Scientist: The target is the bacterial UPF0102 protein HNR45_000256: MSRHNDLGAEGEALAASYLETQGYCIQARNFRSGKGEIDIIASDGDTIVFVEVKTRSTARFGLPREAVTPFKQNMLRKTAMAYLVQLSKEIPCRFDVVEIQIHANGTYQLNQLKNAF

The starting binder is an antibody Fv: VH: QVQLVQSGAEVKKPGSSVKVSCKASGYTFDFSTFSWVRQAPGQGLEYLGYIAVLIDKTNYNEKFKGRVTITADKSTSTAYMELSSLRSEDTAVYYCARFLSQVLGGKPENVWGQGTMVTVSS VL: DVVMTQSPLSLPVTLGQPASISCRSSQSLQDDDGDNTLNWFQQRPGQSPRRLIYKASNRASGVPDRFSGSGSGTDFTLKISRVEAEDVGVYYCMQLFTRPLTFGQGTKLEIK

Co-folded model of the target and the binder:
């Protein structure tokens, strides 16, 4: 299945692999429910973490990166609820944003914003 | 300060392949991007490509038409560059250069290996 | 490919005097954050390169204060305020804006 943005796929791979190095366990990637999608669902110990990945490139002339809008936040909350309903027990959760800038030499700058919304 | 240690000099015949190794510290290896650069005798620097270790992502300079393969082995903290179908024009010193990706701020870091002389002659 | 042009290619300097090396790119190196994606490297005789400057103006760790970088867009300069004997070597600029990464031709600095 093709994706619209190879940069976005690279950013999601970086985010997922980074989280694994930090001791998170990846539960799902690109989880869909209805019209919503969550980029990464991970566990941090006993907490479920829903992660939105924002990726940009050094060489891209384009629009500034936007914050996660209230509309998008609400969609992510609805999609997260669909995931949580499928579990057999109540688990604490949070929403994180991982921001990534990918440079032409393949290095990157990665920032994890815990409890972003 | 940790240096990158490259494999020793090699003499090769045209048409063969060479694989150069570059050993680094293991702790920061996952967040490293290794670039390979060469320098023909008396000439400037020429970029070959890189590997971003964390996700095994490579990029190659198209000038080499798929003759270059760059890999990394996390278990030995070693990056590799293989150049196939060697020609006399490939005679050069081959350098690895480590760039550390920034996680949660910090200054970017860069360090170079000592270089590996590859001589291609009949 | 982005062409990087250095000037001068040969730079004889009297010990203790300033030196200045120019680097011009065939297109702007400024990214979306306003950072200039340009590095400067020093290669002493018989040694591998080492980075002096990143993002056009930031000194790398362990690089003496006598080295400074400036410029933006397409025009960049490396300055050495007082040349010392250890500064002999070849200086390269390199763009990191787009692939493939490209270097200038090098500037050979020598003591007169």
């Amino acid at each position: 299945m093709s994706r619209h943005n190879d940069l976005g796929a690279e950013g999601e791979a970086l985010a997922a692999s980074y989280l694994e190095t930090q001791g998170y366990c990846i539960q799902a990637r690109n989880f869909r429910s209805g019209k919503g999608e969550i980029d990464i669902i991970a566990s941090d110990g006993d907490t479920i973490v829903f992660v939105e990945v924002k990726t940009r490139s050094t060489a891209r002339f384009g629009l500034p990166r936007e914050a996660v809008t209230p509309f998008k936040q609400n969609m992510l909350r609805k999609t997260a609820m669909a995931y949580l309903v499928q579990l057999s027990k109540e688990i604490p959760c949070r929403f994180d944003v991982v921001e990534i800038q990918i440079h032409a030499n393949g290095t990157y700058q990665l920032n994890q914003l815990k409890n972003a919304f | 300060q940790v240096q990158l240690v490259q494999s020793g000099a090699e003499v090769k015949k045209p048409g063969s392949s060479v694989k150069v190794s570059c050993k680094a510290s293991g702790y920061t290896f996952d967040f490293s991007t290794f670039s390979w650069v060469r320098q023909a005798p008396g000439q400037g620097l020429e970029y070959l490509g890189y590997i971003a270790v964390l996700i095994d992502k490579t990029n190659y300079n198209e000038k080499f038409k798929g003759r270059v393969t760059i890999t990394a082995d996390k278990s030995t903290s070693t990056a590799y560059m293989e150049l196939s179908s060697l020609r006399s024009e490939d005679t050069a010193v081959y350098y690895c250069a480590r760039f550390l990706s920034q996680v949660l701020g910090g200054k970017p870091e860069n360090v170079w290996g000592q270089g590996t002389m590859v001589t291609v002659s009949s | 490919d982005v062409v990087m042009t250095q000037s001068p290619l040969s730079l004889p300097v009297t010990l203790g005097q300033p030196a200045s090396i120019s680097c011009r790119s065939s297109q702007s190196l400024q990214d979306d954050d306003g950072d200039n994606t340009l590095n400067w490297f020093q290669q002493r005789p018989g040694q591998s390169p080492r980075r002096l400057i990143y993002k056009a103006s930031n000194r790398a760790s362990g690089v003496p204060d006598r080295f400074s970088g400036s410029g933006s867009g397409t025009d960049f300069t490396l300055k050495i305020s007082r040349v010392e004997a250890e500064d002999v070597g070849v200086y390269y600029c390199m763009q990191l804006f787009t692939r493939p990464l490209t270097f200038g031709q090098g500037t050979k600095l020598e003591i007169k």

Where do they meet?

Colleague: In the model, the heavy chain lies along the target's Gly106 to Asn111 strand and a helix bearing Leu14 and Tyr18. The light chain reaches target Arg56, Thr58, Ala104 and Asn105. H: and L: mark the binder's heavy and light chains, target residues have no prefix, and numbering is sequential along each chain. All structures and binding changes are computed, not measured.

Scientist: Taking that design as the baseline, what's the verdict on H:threonine 33 to leucine with H:tyrosine 50 to asparagine?

Colleague: Unfavorable: much weaker predicted binding. H:Thr33 in CDR-H1 hydrogen-bonds to the Gly106 backbone, while H:Tyr50 in CDR-H2 rests against Asn105 and Gly106. Losing the hydroxyl or the ring could be responsible, but the mutant cannot be placed reliably.

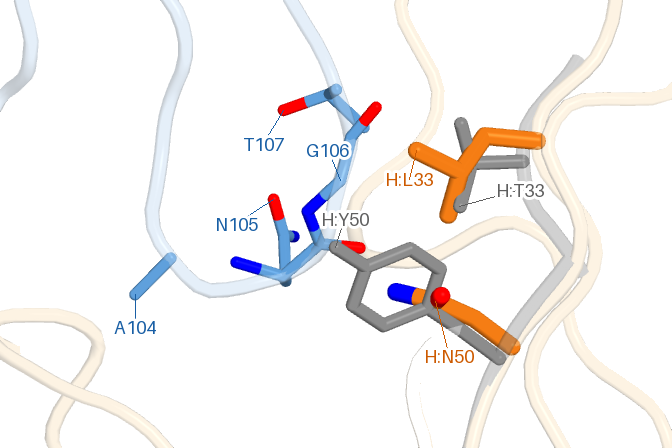
H:threonine 33 to leucine and H:tyrosine 50 to asparagine, overlaid on the baseline pose near Asn105 and Gly106, with old side chains gray, new ones orange and target residues blue. In every panel, a dashed line is a polar contact in that particular model; a bond that most other predictions lack is treated as absent in the text.

Scientist: What happens with L:aspartate 33 to glutamine plus L:phenylalanine 97 to isoleucine?

Colleague: Predicted binding decreases. L:Asp33 in CDR-L1 forms a salt bridge with Arg56 and a hydrogen bond with Gln101, and L:Phe97 in CDR-L3 grazes Thr58 and Ala104. Neither replacement holds a contact. The binder also shifts, parting H:Leu54 from Leu14 and breaking H:Leu104's backbone bond with Leu110. The lost charge may contribute.

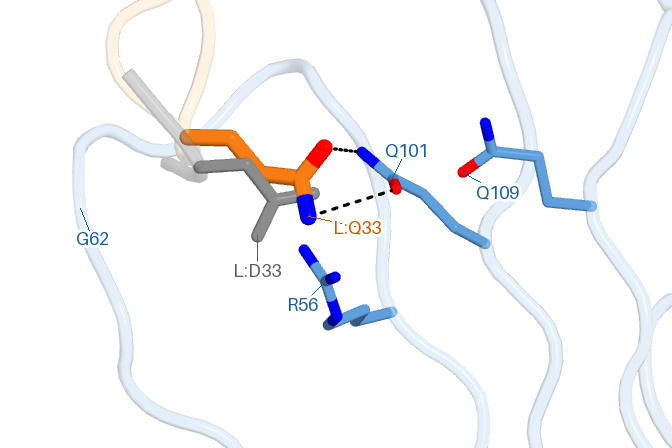
L:aspartate 33 to glutamine, with Arg56 and Gln101.

Scientist: How does L:threonine 98 to isoleucine compare with the baseline?

Colleague: It falls far short in predicted affinity. This CDR-L3 threonine only brushes Ala104, and the mutant has no dependable pose, so the contacts don't explain the drop.

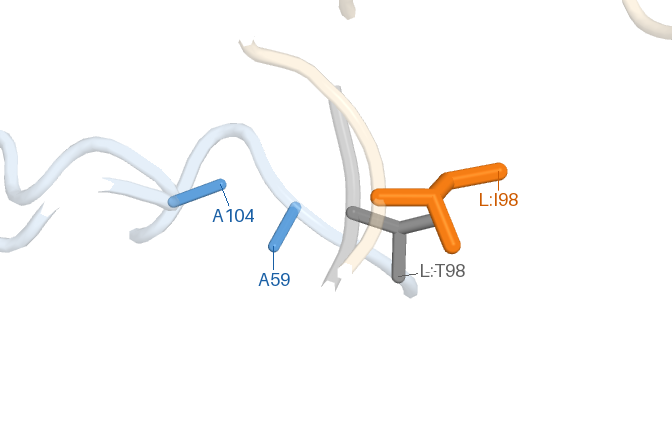
L:threonine 98 to isoleucine, with Ala59 and Ala104.

Scientist: Would H:threonine 33 to serine with H:tyrosine 50 to threonine be an upgrade?

Colleague: No, a large predicted downgrade, with the pose uncertain. Both positions keep a hydroxyl but shrink, suggesting that packing around Asn105 and Gly106 matters.

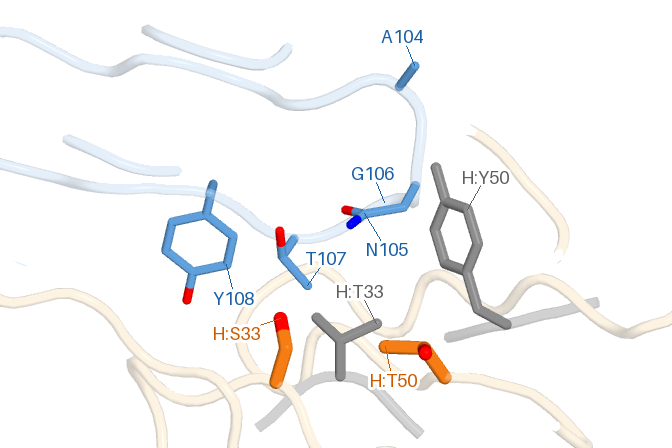
H:threonine 33 to serine and H:tyrosine 50 to threonine, with Ala104 through Tyr108.

Scientist: What's the verdict on H:glutamine 102 to isoleucine?

Colleague: Unfavorable: weaker modelled binding. H:Gln102 in CDR-H3 pairs its backbone with those of Tyr108 and Leu110 and lies against Gln109. The mutant docks differently, with isoleucine against Met81 and Leu84. A side-chain swap can apparently unsettle even backbone pairing.

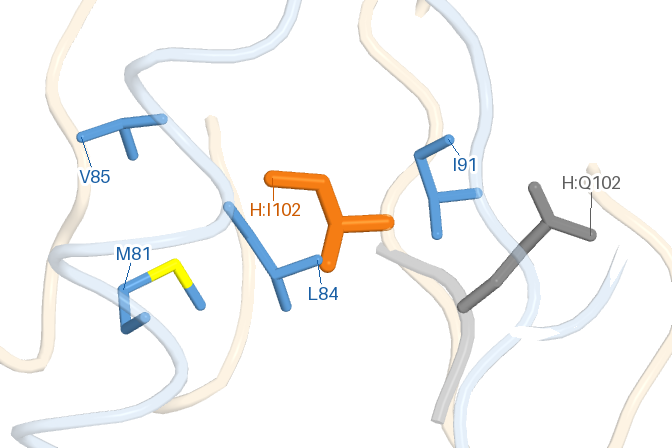
H:glutamine 102 to isoleucine near Met81 and Leu84, with the old binder overlaid on the new pose.

Scientist: What happens with H:valine 103 to serine plus L:leucine 96 to isoleucine?

Colleague: Computed binding decreases sharply. H:Val103 in CDR-H3 nestles against Tyr18 and Leu110. Serine keeps Tyr18 and adds a backbone bond with Asn111, but loses Leu110. Either CDR-L3 residue touches Asn105. Reduced hydrophobic packing is a plausible cause, though neither mutation is seen alone.

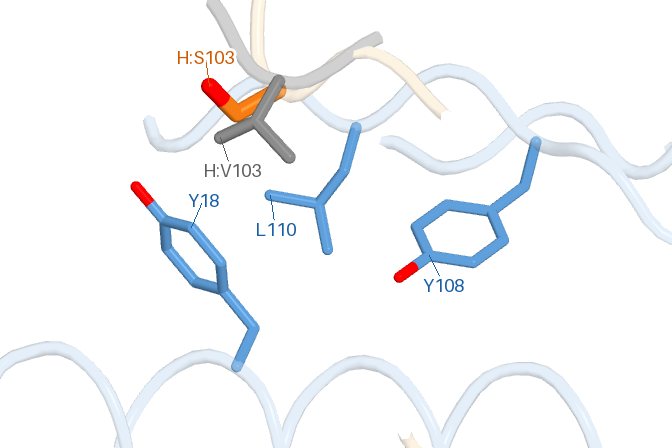
H:valine 103 to serine, with Tyr18, Tyr108 and Leu110.

Scientist: How does H:serine 101 to isoleucine compare?

Colleague: It is predicted to fall far short. H:Ser101 in CDR-H3 sits against Tyr108 and hydrogen-bonds to its backbone. Isoleucine lacks the hydroxyl and may crowd the strand, though no trustworthy pose emerges.

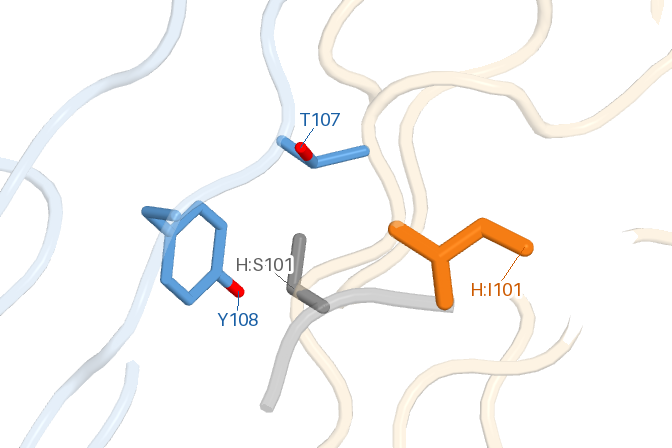
H:serine 101 to isoleucine, overlaid on the baseline pose beside Thr107 and Tyr108.

Scientist: Suppose someone changes H:alanine 52 to valine. An upgrade?

Colleague: Yes, a predicted upgrade, and it becomes the baseline. The CDR-H2 alanine scarcely reaches Gly106, whereas valine fits against Gly106 and Tyr108, probably filling spare room. H:Lys57 also gains a salt bridge with Glu10.

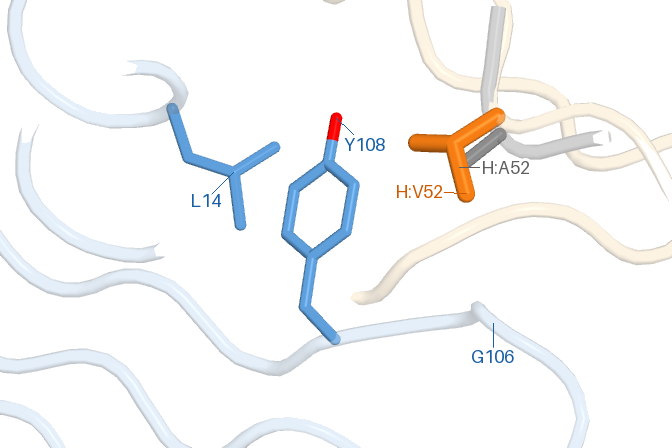
H:alanine 52 to valine, with Leu14, Gly106 and Tyr108.

Scientist: And the verdict on L:aspartate 32 to serine?

Colleague: Indifferent: no real predicted change. This CDR-L1 position trades contact with Thr58 for Phe61, so its charge seems dispensable. The baseline keeps aspartate.

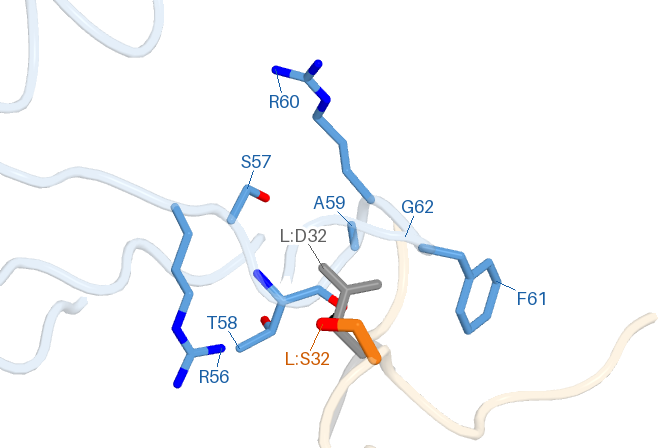
L:aspartate 32 to serine, with Arg56 through Gly62.

Scientist: What happens with H:tyrosine 50 to phenylalanine plus H:leucine 54 to arginine?

Colleague: Predicted binding drops steeply. Phenylalanine preserves the packing at Asn105 and Gly106. H:Leu54, also in CDR-H2, covers Leu14, Ser17 and Tyr18, while arginine only hydrogen-bonds with Ser17. H:Phe31 loses contact with Thr21 too. Polar bonds may be a poor exchange for covering this largely hydrophobic helix face, although the missing tyrosine hydroxyl could also matter.

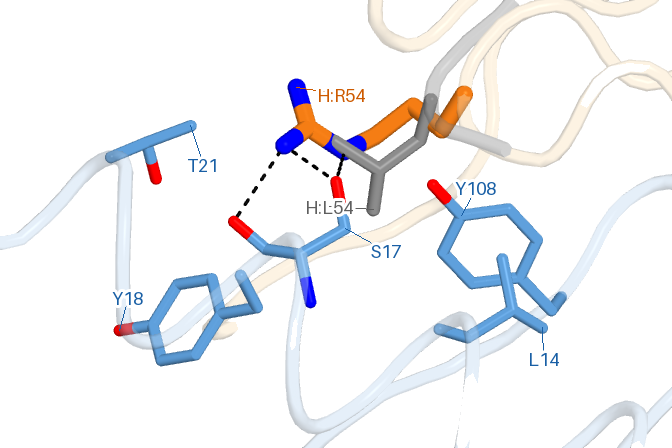
H:leucine 54 to arginine, with Leu14, Ser17, Tyr18 and Thr21.

Scientist: How does L:threonine 37 to tyrosine with L:arginine 99 to leucine compare?

Colleague: It outperforms the baseline in predicted affinity, and both mutations carry forward. In CDR-L1, tyrosine reaches Thr58 and His103, where threonine has no lasting contact. In CDR-L3, leucine gives up arginine's hydrogen bond to the Ala104 backbone but removes a positive charge near Arg3. L:Leu101 also loses touch with Ala104. New packing, reduced repulsion or both may outweigh those losses.

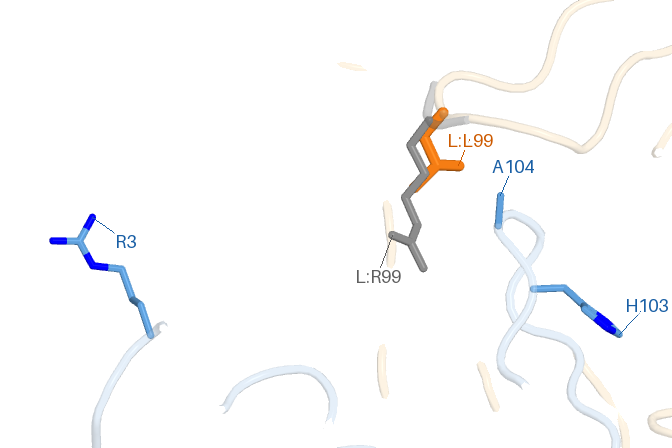
L:arginine 99 to leucine, with Arg3, His103 and Ala104.

Scientist: Would H:serine 101 to phenylalanine be an upgrade?

Colleague: No, a severe predicted downgrade, without a reliable pose. Like isoleucine, the ring cannot replace serine's bond to Tyr108 and is probably too bulky.

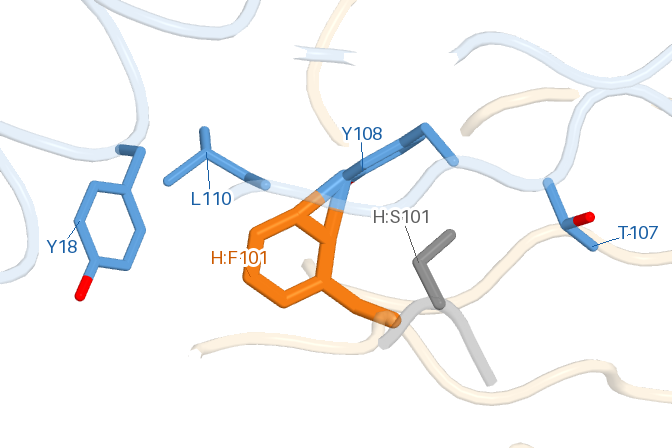
H:serine 101 to phenylalanine, with Tyr18, Thr107 and Tyr108.

Scientist: What's the verdict on H:threonine 28 to glycine with H:leucine 104 to glutamine?

Colleague: Favorable: stronger predicted binding, so both join the baseline. In CDR-H3, glutamine retains leucine's backbone bond with Leu110 and its packing against Asn111 and Gln112, and adds a hydrogen bond to the Gln112 backbone. That may explain the gain. Neither residue at the CDR-H1 position engages the target, but glycine could act indirectly.

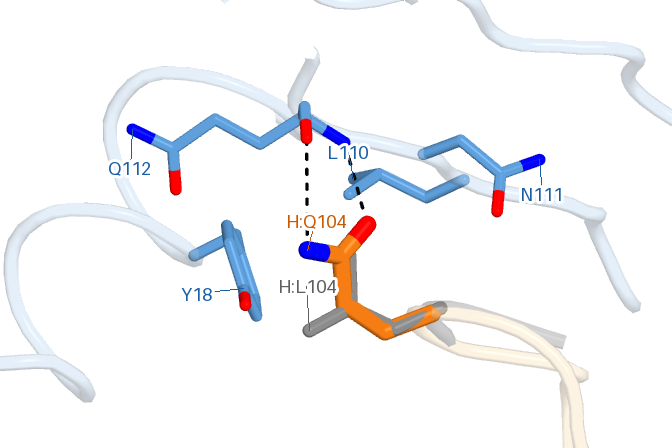
H:leucine 104 to glutamine, with Leu110, Asn111 and Gln112.

Scientist: What happens with H:serine 101 to leucine plus L:aspartate 33 to glutamate?

Colleague: Expected binding decreases greatly, and the placement becomes uncertain. In this baseline L:Asp33 forms salt bridges with Arg56 and Arg65, and glutamate keeps the charge but is longer. Losing serine's bond to Tyr108 fits the earlier mutants, though glutamate's share is unknown.

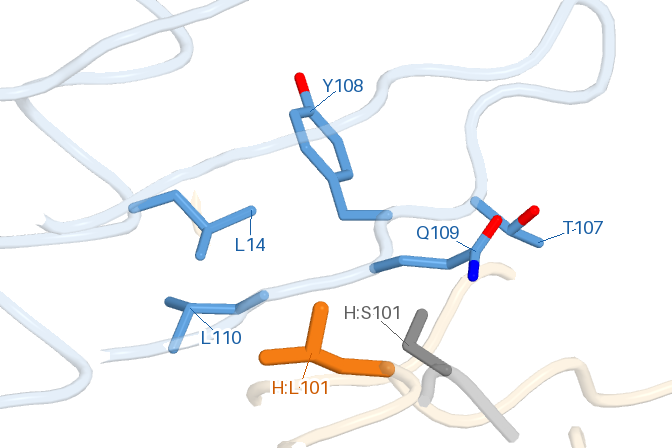
H:serine 101 to leucine, with Leu14 and Thr107 through Leu110.

Scientist: How does H:phenylalanine 99 to leucine with H:glutamine 104 to leucine compare?

Colleague: It falls far short in the prediction, with no convincing pose. The mutations remove a CDR-H3 ring resting on Thr107 and the amide bonded to Gln112. Earlier baselines dock with H:Leu104, so I suspect the lost ring, but the pair can't establish that.

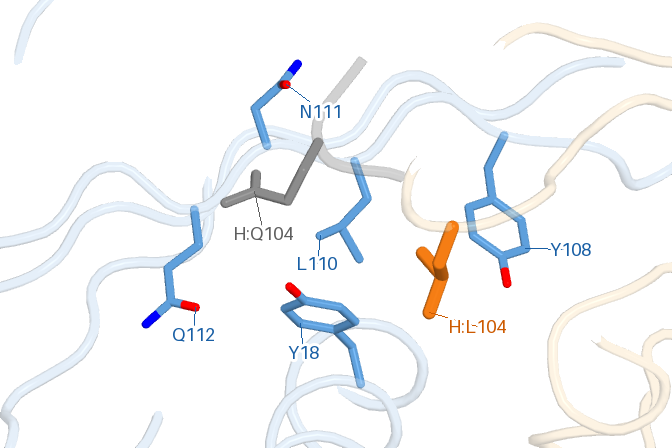
H:glutamine 104 to leucine, overlaid on the baseline pose beside Leu110, Asn111 and Gln112.

Scientist: Would L:glutamine 30 to valine be an upgrade?

Colleague: No, it's predicted to be a wash, and it isn't kept. Neither residue at this CDR-L1 position holds on to the target.

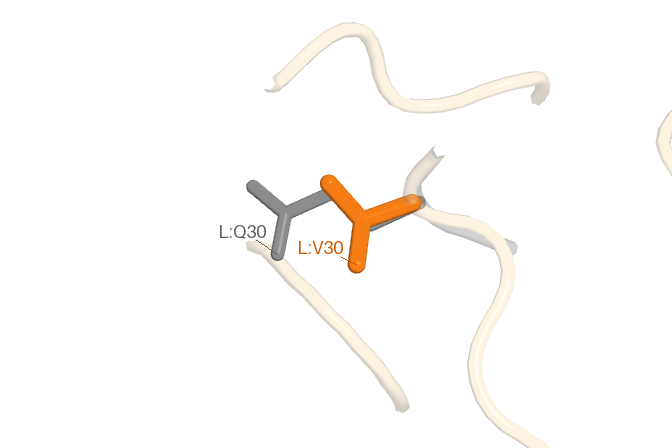
L:glutamine 30 to valine, with no target residue near enough to draw.

Scientist: What's the verdict on H:lysine 107 to proline?

Colleague: Indifferent: computed binding is about the same, and lysine stays. Although the position is in CDR-H3, neither residue consistently touches the target.

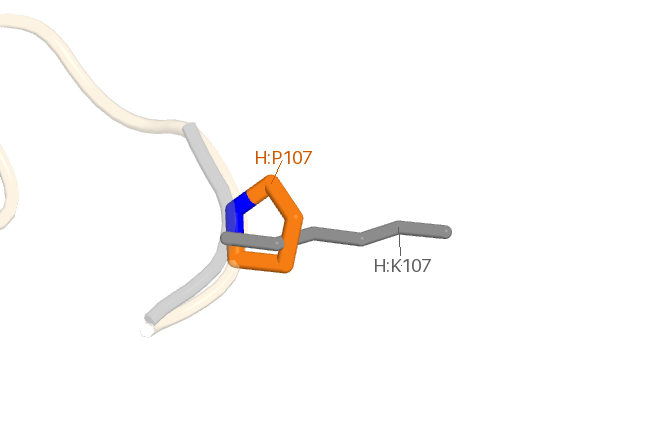
H:lysine 107 to proline, with no target residue within drawing range.

Scientist: Which design is best overall?

Colleague: The one combining H:alanine 52 to valine, L:threonine 37 to tyrosine, L:arginine 99 to leucine, H:threonine 28 to glycine and H:leucine 104 to glutamine. It is predicted to bind far better than the start, with a confidently modelled interface: VH: QVQLVQSGAEVKKPGSSVKVSCKASGYGFDFSTFSWVRQAPGQGLEYLGYIVVLIDKTNYNEKFKGRVTITADKSTSTAYMELSSLRSEDTAVYYCARFLSQVQGGKPENVWGQGTMVTVSS VL: DVVMTQSPLSLPVTLGQPASISCRSSQSLQDDDGDNYLNWFQQRPGQSPRRLIYKASNRASGVPDRFSGSGSGTDFTLKISRVEAEDVGVYYCMQLFTLPLTFGQGTKLEIK

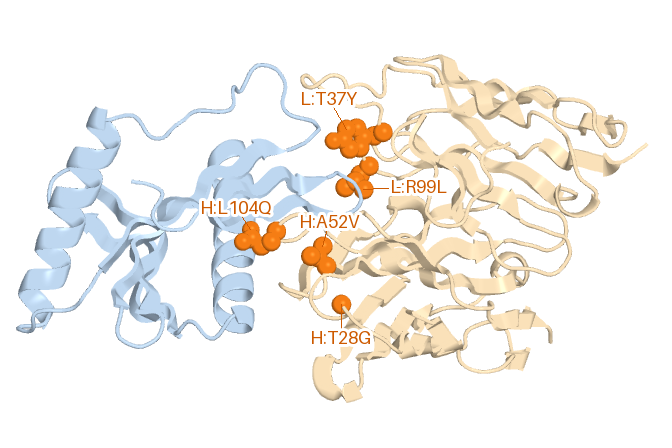
The final complex, with the target pale blue, the binder pale orange and side chains that differ from the start as orange spheres.

Scientist: So what does this target want from a binder?

Colleague: The predictions favor a CDR-H3 paired with the target's strand: small, hydrogen-bonding H:Ser101 at Tyr108, H:Gln102 along the backbone and polar H:Gln104 reaching Gln112. Around Asn105 to Tyr108, they favor the snug hydrophobic H:Val52, the hydroxyl-bearing H:Thr33 and the aromatic H:Tyr50 and H:Phe99. The helix suits nonpolar H:Leu54 and H:Val103. On the light chain, they favor acidic L:Asp33 by Arg56 and Arg65, aromatic L:Tyr37 by His103 and uncharged L:Leu99.

The clearest evidence concerns H:Val52, H:Ser101 and H:Gln102, since the rest comes from paired mutations. The predictions argue against bulky hydrophobic replacements for H:Ser101, isoleucine in place of H:Gln102 or L:Thr98 and, more tentatively, smaller side chains around Gly106 or polar ones facing Leu14 and Tyr18.